Q: The target is the rRNA small subunit methyltransferase F RNA-binding PUA-like domain-containing protein from Archaea.
Target sequence: MQKLKALNSRELKELYKELERFGFNGKLDCIVLLSSKDKLYLLSRDYEKLDVSSLRINNKGMYFGKKEKDGLRLSIEGSQIINATKNVVELDKEGMEKWVSGSDVDFNHDTGYVIVKYGKDVLGCGRIVDNKLRNMVPKERRIKELVSARI
Starting binder, the first parent: GKFKKLYKMFIELLIEAAENGLVSLSEFMRFLEQADDVEDDDDEEVGSKELLKLAKQLIKAMGKNSSKDSKDFKKAKKKLKELEKMIKELIKSQ

Structure prediction before any mutation:
Amino acid sequence: MQKLKALNSRELKELYKELERFGFNGKLDCIVLLSSKDKLYLLSRDYEKLDVSSLRINNKGMYFGKKEKDGLRLSIEGSQIINATKNVVELDKEGMEKWVSGSDVDFNHDTGYVIVKYGKDVLGCGRIVDNKLRNMVPKERRIKELVSARI
Amino acid sequence: GKFKKLYKMFIELLIEAAENGLVSLSEFMRFLEQADDVEDDDDEEVGSKELLKLAKQLIKAMGKNSSKDSKDFKKAKKKLKELEKMIKELIKSQ
């Protein structure tokens, strides 16, 4: 069962338009794969030459982001690759702690997807709606409870 | 089933590693995101193989950040190696 397919020219153009929102105006120079769950993966073009037969079983590339209905939610590695200069929000320590524990964070910003940072650490990509940064970290947000209960 | 149990064990060991300073905050968040992607896959056979890769990558990341004589690193590595064995057994049964 095939799970991944390469983006065509139109889909790539649309992706680059979304990346411009983060200040990215370069090129990915990678094969961009799309899953049936709207997840994007980057695969080195060297794979076209070296081992095309194993592409679908052993290596779907690096998780880059997810196409959402209302924008592009980048992965942490995706955010680092594009070296974003726009729509980047810096959290203080309290905000960072809320973010890693899976809580929403009050934050004045225009509505849309943003890259979330604490110091030099990229923590993920979140969505701001009504001055609230909604947490997009996996639903198993046990750090807050486990840190307070099990350490 | 067995996959979900092993996935939960990986998450617990990852959290413990972060709490003991064995991975940076950025590394911790990246591993969480990757684990979510693995658990999101409907194919448990593929998911089991991906989870094994994550366990190996976590050991490698901790080793890069730690002295090889660190007690915390040695304990975490031992637990992750045990998880690796359990995942390998699950893969064989699939």
């Amino acid at each position: 069962m095939q799970k991944l397919k390469a983006l065509n020219s139109r889909e790539l153009k649309e992706l680059y338009k979304e990346l411009e929102r983060f200040g990215f105006n370069g090129k990915l120079d990678c094969i961009v794969l799309l899953s049936s769950k709207d997840k994007l993966y980057l695969l080195s073009r060297d794979y076209e030459k070296l081992d095309v037969s194993s592409l679908r079983i052993n290596n779907k590339g690096m998780y880059f982001g997810k196409k959402e209905k209302d924008g592009l939610r980048l992965s942490i590695e995706g955010s680092q690759i594009i070296n974003a200069t726009k729509n980047v929000v810096e959290l203080d320590k309290e905000g960072m702690e809320k973010w890693v524990s899976g809580s929403d964070v009050d934050f004045n910003h225009d509505t849309g997807y943003v890259i979330v940072k604490y110091g030099k650490d990229v923590l993920g990509c979140g969505r701001i709606v009504d001055n609230k940064l909604r947490n997009m970290v996996p639903k198993e947000r046990r750090i807050k409870e486990l840190v307070s209960a099990r350490i | 089933g067995k996959f979900k149990k092993l996935y939960k064990m990986f998450i617990e060991l990852l959290i413990e590693a972060a709490e003991n300073g064995l991975v940076s905050l950025s590394e911790f968040m990246r591993f969480l995101e990757q684990a979510d992607d693995v658990e999101d896959d409907d194919d448990e056979e593929v998911g089991s193989k991906e989870l094994l890769k994550l366990a190996k990558q976590l050991i490698k990341a901790m080793g890069k950040n730690s002295s090889k004589d660190s007690k915390d690193f040695k304990k975490a590595k031992k637990k992750l190696k045990e998880l690796e064995k359990m995942i390998k057994e699950l893969i064989k049964s699939q």
Structures and binding outcomes alike are computed here, by a model that judges each modelled interface, and none is measured. Take E12K with S26Q first. In the parent, the binder's Glu12 on helix 1 has no steady contact, while its Ser26 on helix 2 rests on the target's Asp121. Which binds the target more tightly, the variant or the parent?

A: Neither; they are predicted to be about equivalent, so the parent stays. Lys12 still touches nothing steadily. Gln26 stays against Asp121 and its side chain adds a hydrogen bond to the backbone of the target's Val122. The binder shifts slightly in its modelled pose, and that one extra polar contact is probably too small a gain to register.

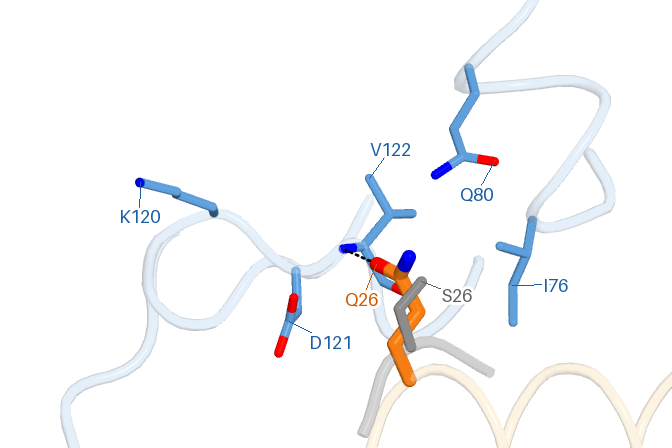
The S26Q substitution, with the old side chain in gray, the new one in orange, and target residues including Asp121 and Val122 in blue. In every panel, a dashed line is a polar contact in that particular model; only those that persist from model to model count as bonds in the text.

Q: Next, Y7R with D36S, on that same parent. Binder Tyr7, on helix 1, has no steady contact, and Asp36, on helix 2, only grazes the target's Pro138. What should happen to target engagement?

A: Much weaker engagement is predicted, and the parent stays. Arg7 finds no steady partner, and Ser36 settles against Pro138. Nearby, binder Asp37 loses its salt bridge with the target's Lys60, and Asp40 loses its contacts with Lys37 and Lys39. One likely reason is charge: the pair of substitutions makes the binder less negative opposite a lysine-rich surface. The two are not tested apart.

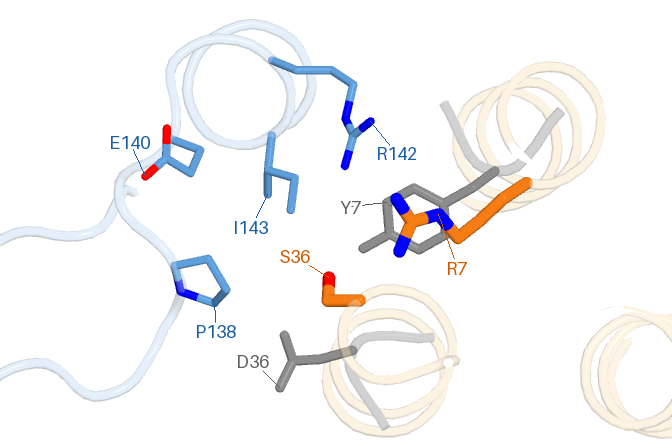
The Y7R and D36S substitutions near the target's Pro138, Glu140, Arg142 and Ile143.

Q: S26Q returns, now with D41N. Ser26 again rests on the target's Asp121; binder Asp41, in the loop after helix 2, only brushes Lys60. Statement: this variant would impair recognition of the target. True?

A: Not true; recognition is predicted to hold steady, and the parent is kept. Gln26 again bonds to the backbone of Val122, and Asn41 lightly touches the target's Gln2 and Lys60. Since Asp41 has no firm contact in the parent, losing its charge probably costs little.

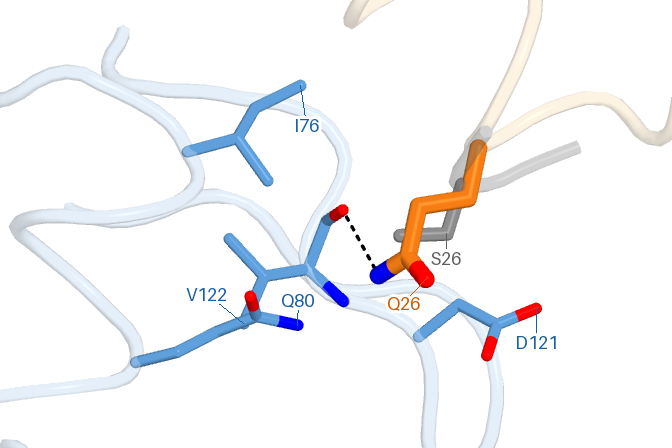
The S26Q substitution beside the target's Asp121 and Val122, with Ile76 and Gln80 also drawn.

Q: Now M29I with D37Q, both on helix 2. Binder Met29 lies against the target's Val100, Leu123 and Val137. Asp37 forms salt bridges with Lys39 and Lys60 and a hydrogen bond to Tyr41. Is it correct to say that this variant outperforms the parent?

A: Incorrect; it is predicted to do far worse, and the parent stays. The model doesn't settle on a reliable placement for this variant, so its new contacts can't be read. A plausible factor is that glutamine, being neutral, cannot form Asp37's two salt bridges, but M29I may contribute just as well.

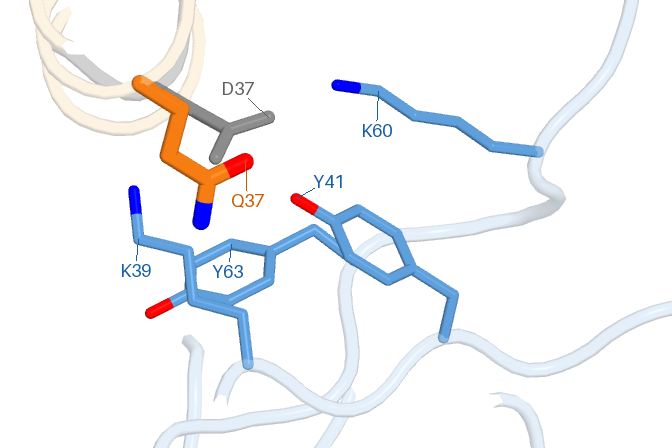
The D37Q substitution, with the variant laid onto the parent's pose, near the target's Lys39, Tyr41, Lys60 and Tyr63.

Q: Consider E19K with E33F. Binder Glu19, on helix 1, just grazes the target's Leu146. Glu33, on helix 2, sits against Tyr63 and Ser75 and hydrogen-bonds to the backbone of Ile76. Which binds more tightly, variant or parent?

A: The parent does, by prediction, so it is retained. Phe33 turns to the target's Trp99, Leu123, Gly124 and Met136, Lys19 reaches Ile143, and the whole pose shifts. Phenylalanine's side chain cannot hydrogen-bond as Glu33 did, which may explain the loss, though E19K is not ruled out as a cause.

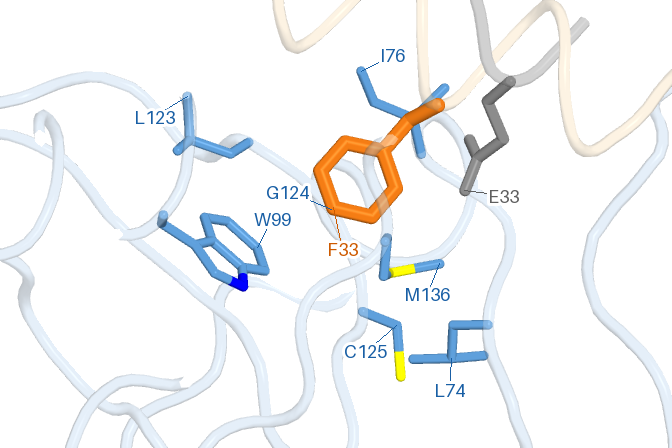
The E33F substitution among target residues including Ile76, Trp99, Leu123 and Met136.

Q: What about E12R with E19A, both on helix 1? In the parent, Glu12 touches nothing steadily and Glu19 only skims the target's Leu146. What is the likely consequence for engagement?

A: Probably no change; the variant is predicted to be level with the parent, which stays. Neither Arg12 nor Ala19 makes a steady contact, and the pose moves somewhat. With so little contact at either position to begin with, there is probably little to lose.

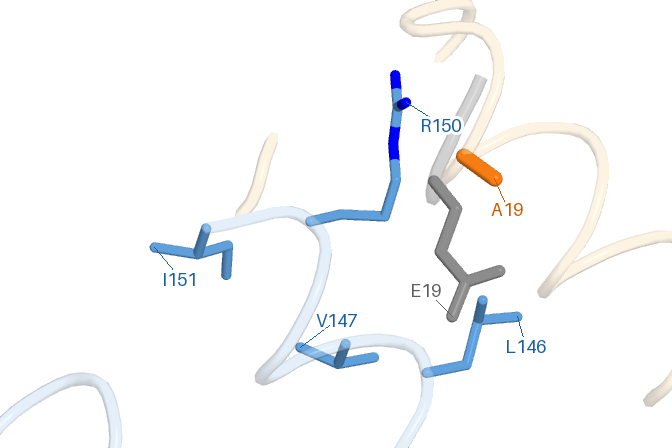
The E19A substitution near the target's Leu146, Val147, Arg150 and Ile151.

Q: Then S26T with M29F, both on helix 2. Ser26 rests on the target's Asp121, and Met29 on Val100, Leu123 and Val137. Statement: this variant would impair recognition. True?

A: Not true; recognition is predicted to improve, and this variant becomes the parent, carrying Thr26 and Phe29. Thr26 hydrogen-bonds to Asp121 through both backbone and side chain, and its side chain also bonds to the backbone of Val122. Phe29 keeps Met29's three contacts and adds the target's Ile76 and Trp99. A larger, aromatic side chain probably covers more of this greasy patch, but the credit cannot be divided between the two substitutions.

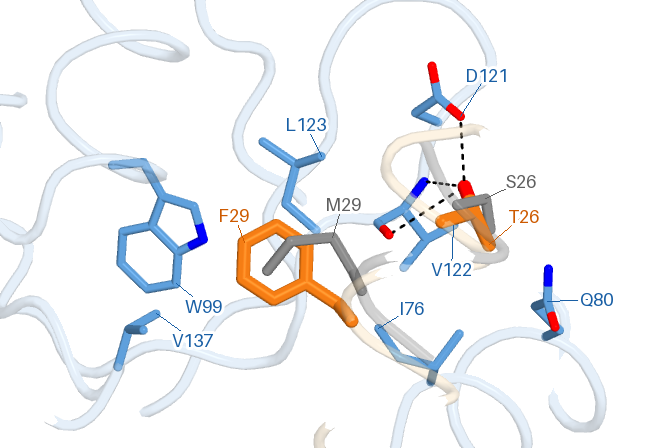
The S26T and M29F substitutions, with target residues including Ile76, Trp99, Asp121, Val122 and Leu123.

Q: From this new parent, F29W with D37E. Phe29 touches the target's Ile76, Trp99, Val100, Leu123 and Val137; binder Asp37 pairs with Lys39 and Lys60 and bonds to Tyr41. Is it correct that this variant outperforms the parent?

A: Incorrect; it is predicted to underperform, and the parent stays. Trp29 keeps Ile76, Leu123 and Val137 but loses Trp99 and Val100. Glu37 retains both salt bridges and the bond to Tyr41, and also touches Tyr63. The bulkier tryptophan may simply fit this patch less well, although the pair is not separated.

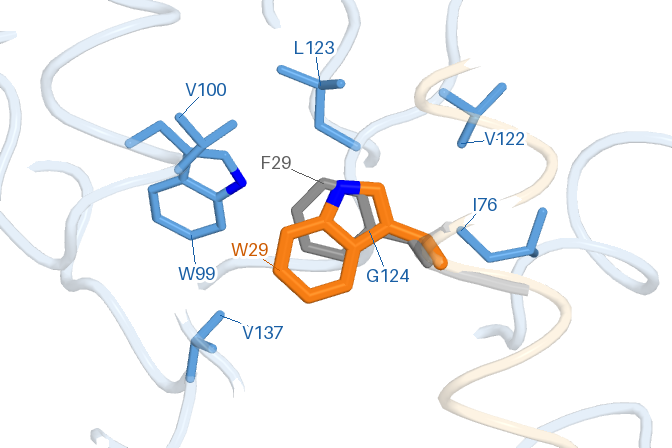
The F29W substitution among the target's Ile76, Trp99, Val100, Leu123, Val137 and neighbours.

Q: F28Y with L32V comes next, again on helix 2. Binder Phe28 lies on the target's Ile143, and Leu32 on Arg141. Which binds more tightly, variant or parent?

A: The variant, by prediction. It becomes the parent, adding Tyr28 and Val32 to Thr26 and Phe29. Tyr28 stays on Ile143 and its side chain gains a hydrogen bond to the backbone of Arg141; Val32 still rests on Arg141. Tyrosine's hydroxyl, which phenylalanine lacks, probably helps, but L32V's share is unknown.

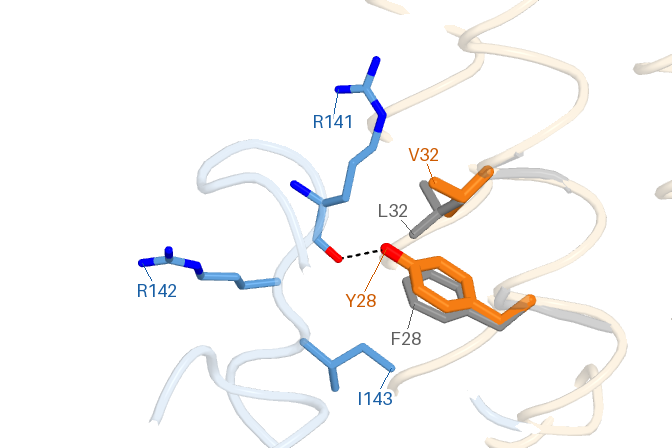
The F28Y and L32V substitutions beside the target's Arg141, Arg142 and Ile143.

Q: On this parent, try I11Y with E33P. Binder Ile11, on helix 1, lies on the target's Arg141. Glu33, on helix 2, touches Tyr63, Ser75 and Ile76 and hydrogen-bonds to Ile76's backbone. What should happen to engagement?

A: Much weaker engagement is predicted, so the parent stays. Tyr11 bonds to the backbone of the target's Arg142, but Pro33 ends up against Arg56 in a shifted pose, and helix 1 loses several contacts. Proline generally disrupts a helix interior, a likely cause here, though I11Y changes at the same time.

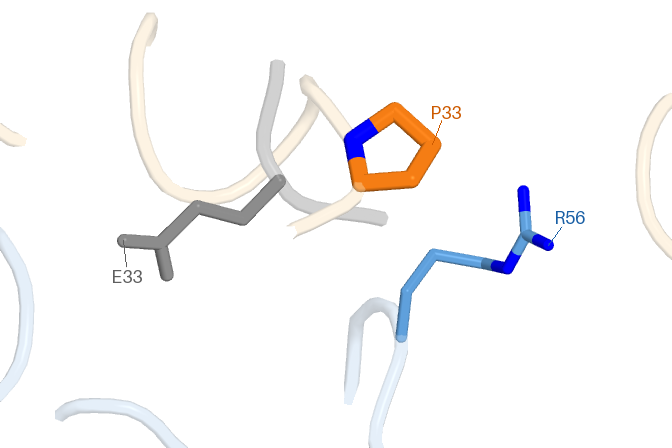
The E33P substitution, with the parent binder laid onto the new pose, near the target's Arg56.

Q: I15K with K49Q? Binder Ile15, on helix 1, only skims the target's Glu140, Arg141 and Arg142, and Lys49, on helix 3, has no steady contact. Statement: this variant would impair recognition. True?

A: Not true; recognition is predicted to stay about the same, and the parent remains. Lys15's side chain hydrogen-bonds to the backbone of Glu140, while Gln49 touches nothing steadily. Binder Ala18 and Glu19 lose some contacts nearby, which the new polar contact may offset.

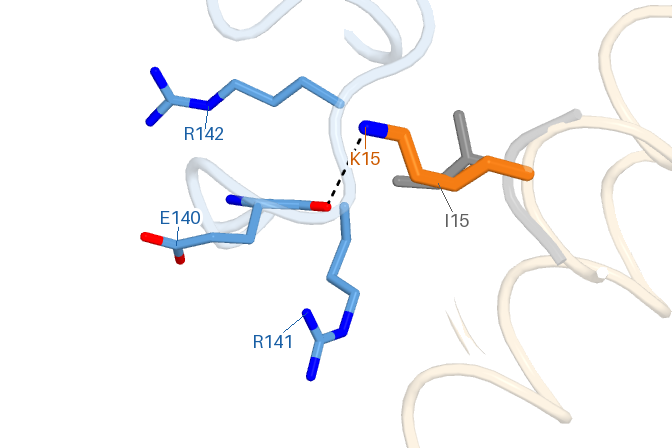
The I15K substitution near the target's Glu140, Arg141 and Arg142.

Q: Now I11W with E19F, both on helix 1. Ile11 lies on the target's Arg141. Glu19, better engaged in this parent than in the first, touches Ile143 and Glu145, and bonds to the backbone of Lys144 and, backbone to backbone, to Val147. Does this variant outperform the parent?

A: Incorrect to say so; it is predicted to do worse, and the parent stays. Trp11 keeps Arg141, but Phe19 touches only Leu146. Phenylalanine has no polar group to replace Glu19's side-chain hydrogen bond, a likely part of the loss, with I11W's effect unresolved.

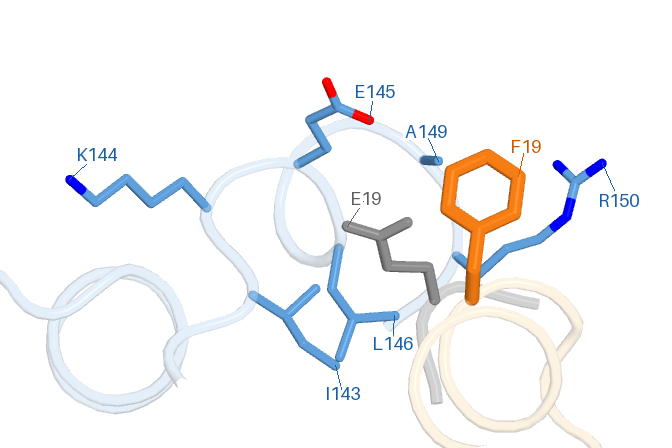
The E19F substitution along the target's Ile143, Lys144, Glu145, Leu146, Ala149 and Arg150.

Q: Compare Q34N with V46Q against the parent. Binder Gln34, on helix 2, has no steady contact, and Val46, on helix 3, lies on the target's Ile57. Which binds more tightly?

A: Neither; they are predicted to be about equal, and the parent is kept. Asn34 lightly touches Tyr63 and Glu77, while Gln46 loses Ile57. Val46 has only that one contact, so it probably contributes little.

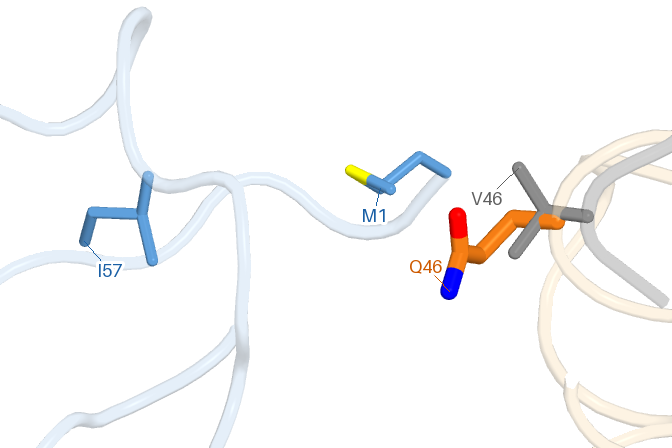
The V46Q substitution near the target's Met1 and Ile57.

Q: E19D with E50T? Glu19 has the contacts just described, with Ile143, Lys144, Glu145 and Val147, and binder Glu50, on helix 3, grazes the target's Asn58. What is the likely consequence?

A: Weaker engagement is predicted, and the parent stays. Asp19 only brushes the residues Glu19 held, and Thr50 has no steady contact. Aspartate keeps the charge but is shorter, so reach probably matters at 19, though E50T is not excluded.

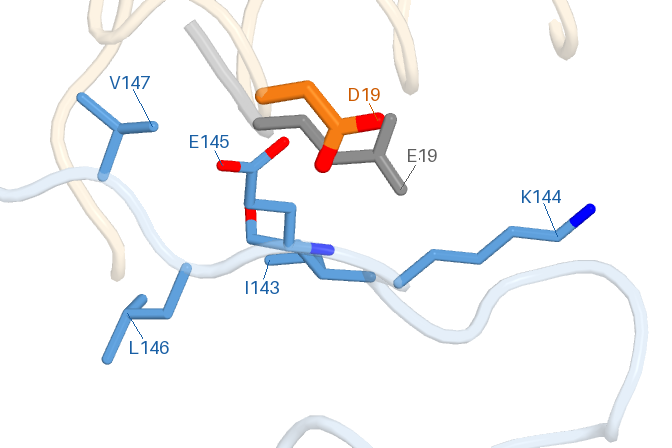
The E19D substitution along the target's Ile143, Lys144, Glu145, Leu146 and Val147.

Q: Then N20D with D41R. Binder Asn20, on helix 1, grazes the target's Val147. Asp41, in the loop, now bonds to the backbone of Met1 and rests on Ile57. Statement: this variant would impair recognition. True?

A: Not true; recognition is predicted to hold about steady, and the parent stays. Asp20 still grazes Val147, but Arg41 gives up Met1 and Ile57 to lie against Lys60, a like charge. The contacts alone don't explain why this costs so little.

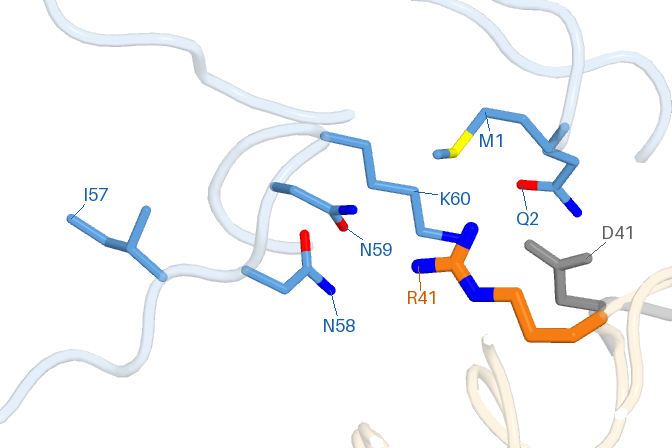
The D41R substitution near target residues including Met1, Ile57 and Lys60.

Q: And A18V with E33A? Binder Ala18, on helix 1, lies on the target's Ile143; Glu33 touches Tyr63, Ser75 and Ile76 and bonds to Ile76's backbone. Is it correct that this variant outperforms the parent?

A: Incorrect; it is predicted to do far worse, and the parent stays. Ala33 meets only Glu77, Val18 merely grazes Leu146, Ser148 and Ile151, and the pose shifts. Alanine cannot make Glu33's side-chain hydrogen bond, a likely contributor, but A18V may share the blame.

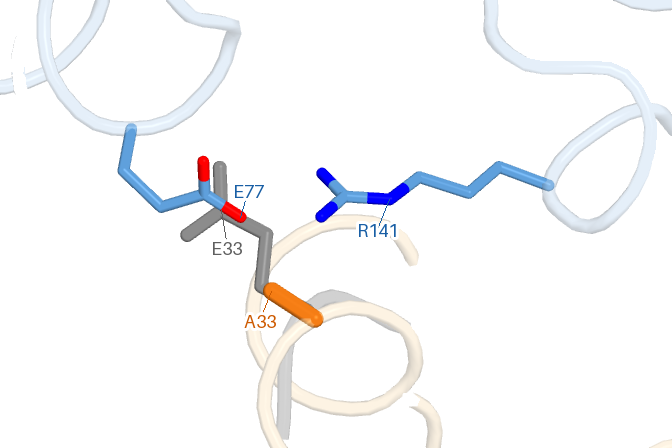
The E33A substitution, with the parent binder laid onto the new pose, near the target's Glu77 and Arg141.

Q: Which design is the overall best?

A: The parent carrying S26T, M29F, F28Y and L32V, predicted to bind far better than the starting design.
Final binder: GKFKKLYKMFIELLIEAAENGLVSLTEYFRFVEQADDVEDDDDEEVGSKELLKLAKQLIKAMGKNSSKDSKDFKKAKKKLKELEKMIKELIKSQ

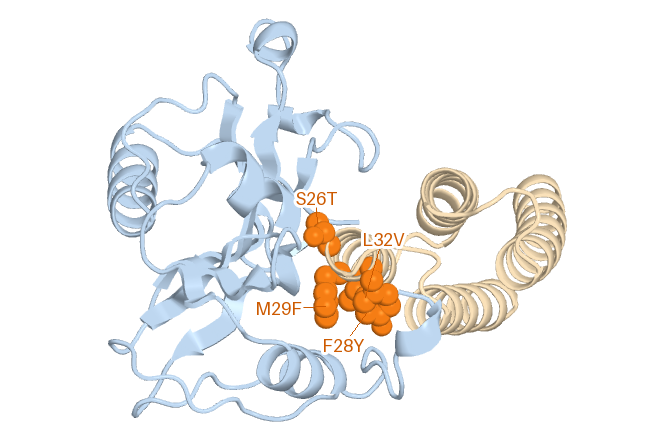
The whole final complex, with the target in pale blue, the binder in pale orange, and the side chains that differ from the start as orange spheres.

Q: So what does this target want from a binder?

A: The predictions favor a helix 2 that mixes greasy and acidic side chains. Position 29 needs a hydrophobic one that fits the patch around Ile76, Val100, Leu123 and Val137: phenylalanine does well there, while the isoleucine and tryptophan variants fall behind. Threonine at 26 and tyrosine at 28 add hydrogen bonds beside the greasy contacts, though each arrived with a partner substitution. Glutamate at 33 looks worth keeping, since phenylalanine, proline and alanine all accompany losses. Acids at 37 and 40 suit the target's lysines; at 37, glutamate keeps aspartate's contacts, whereas the neutral glutamine variant fares far worse. On helix 1, glutamate at 19 matters once it is engaged, and aspartate seems too short. Positions 12, 15, 41 and 46 tolerate the changes tried. What to avoid is proline within helix 2, lost acids facing the lysines, and bulk that trades away existing contacts. Most of these lessons rest on paired substitutions, so they remain tentative.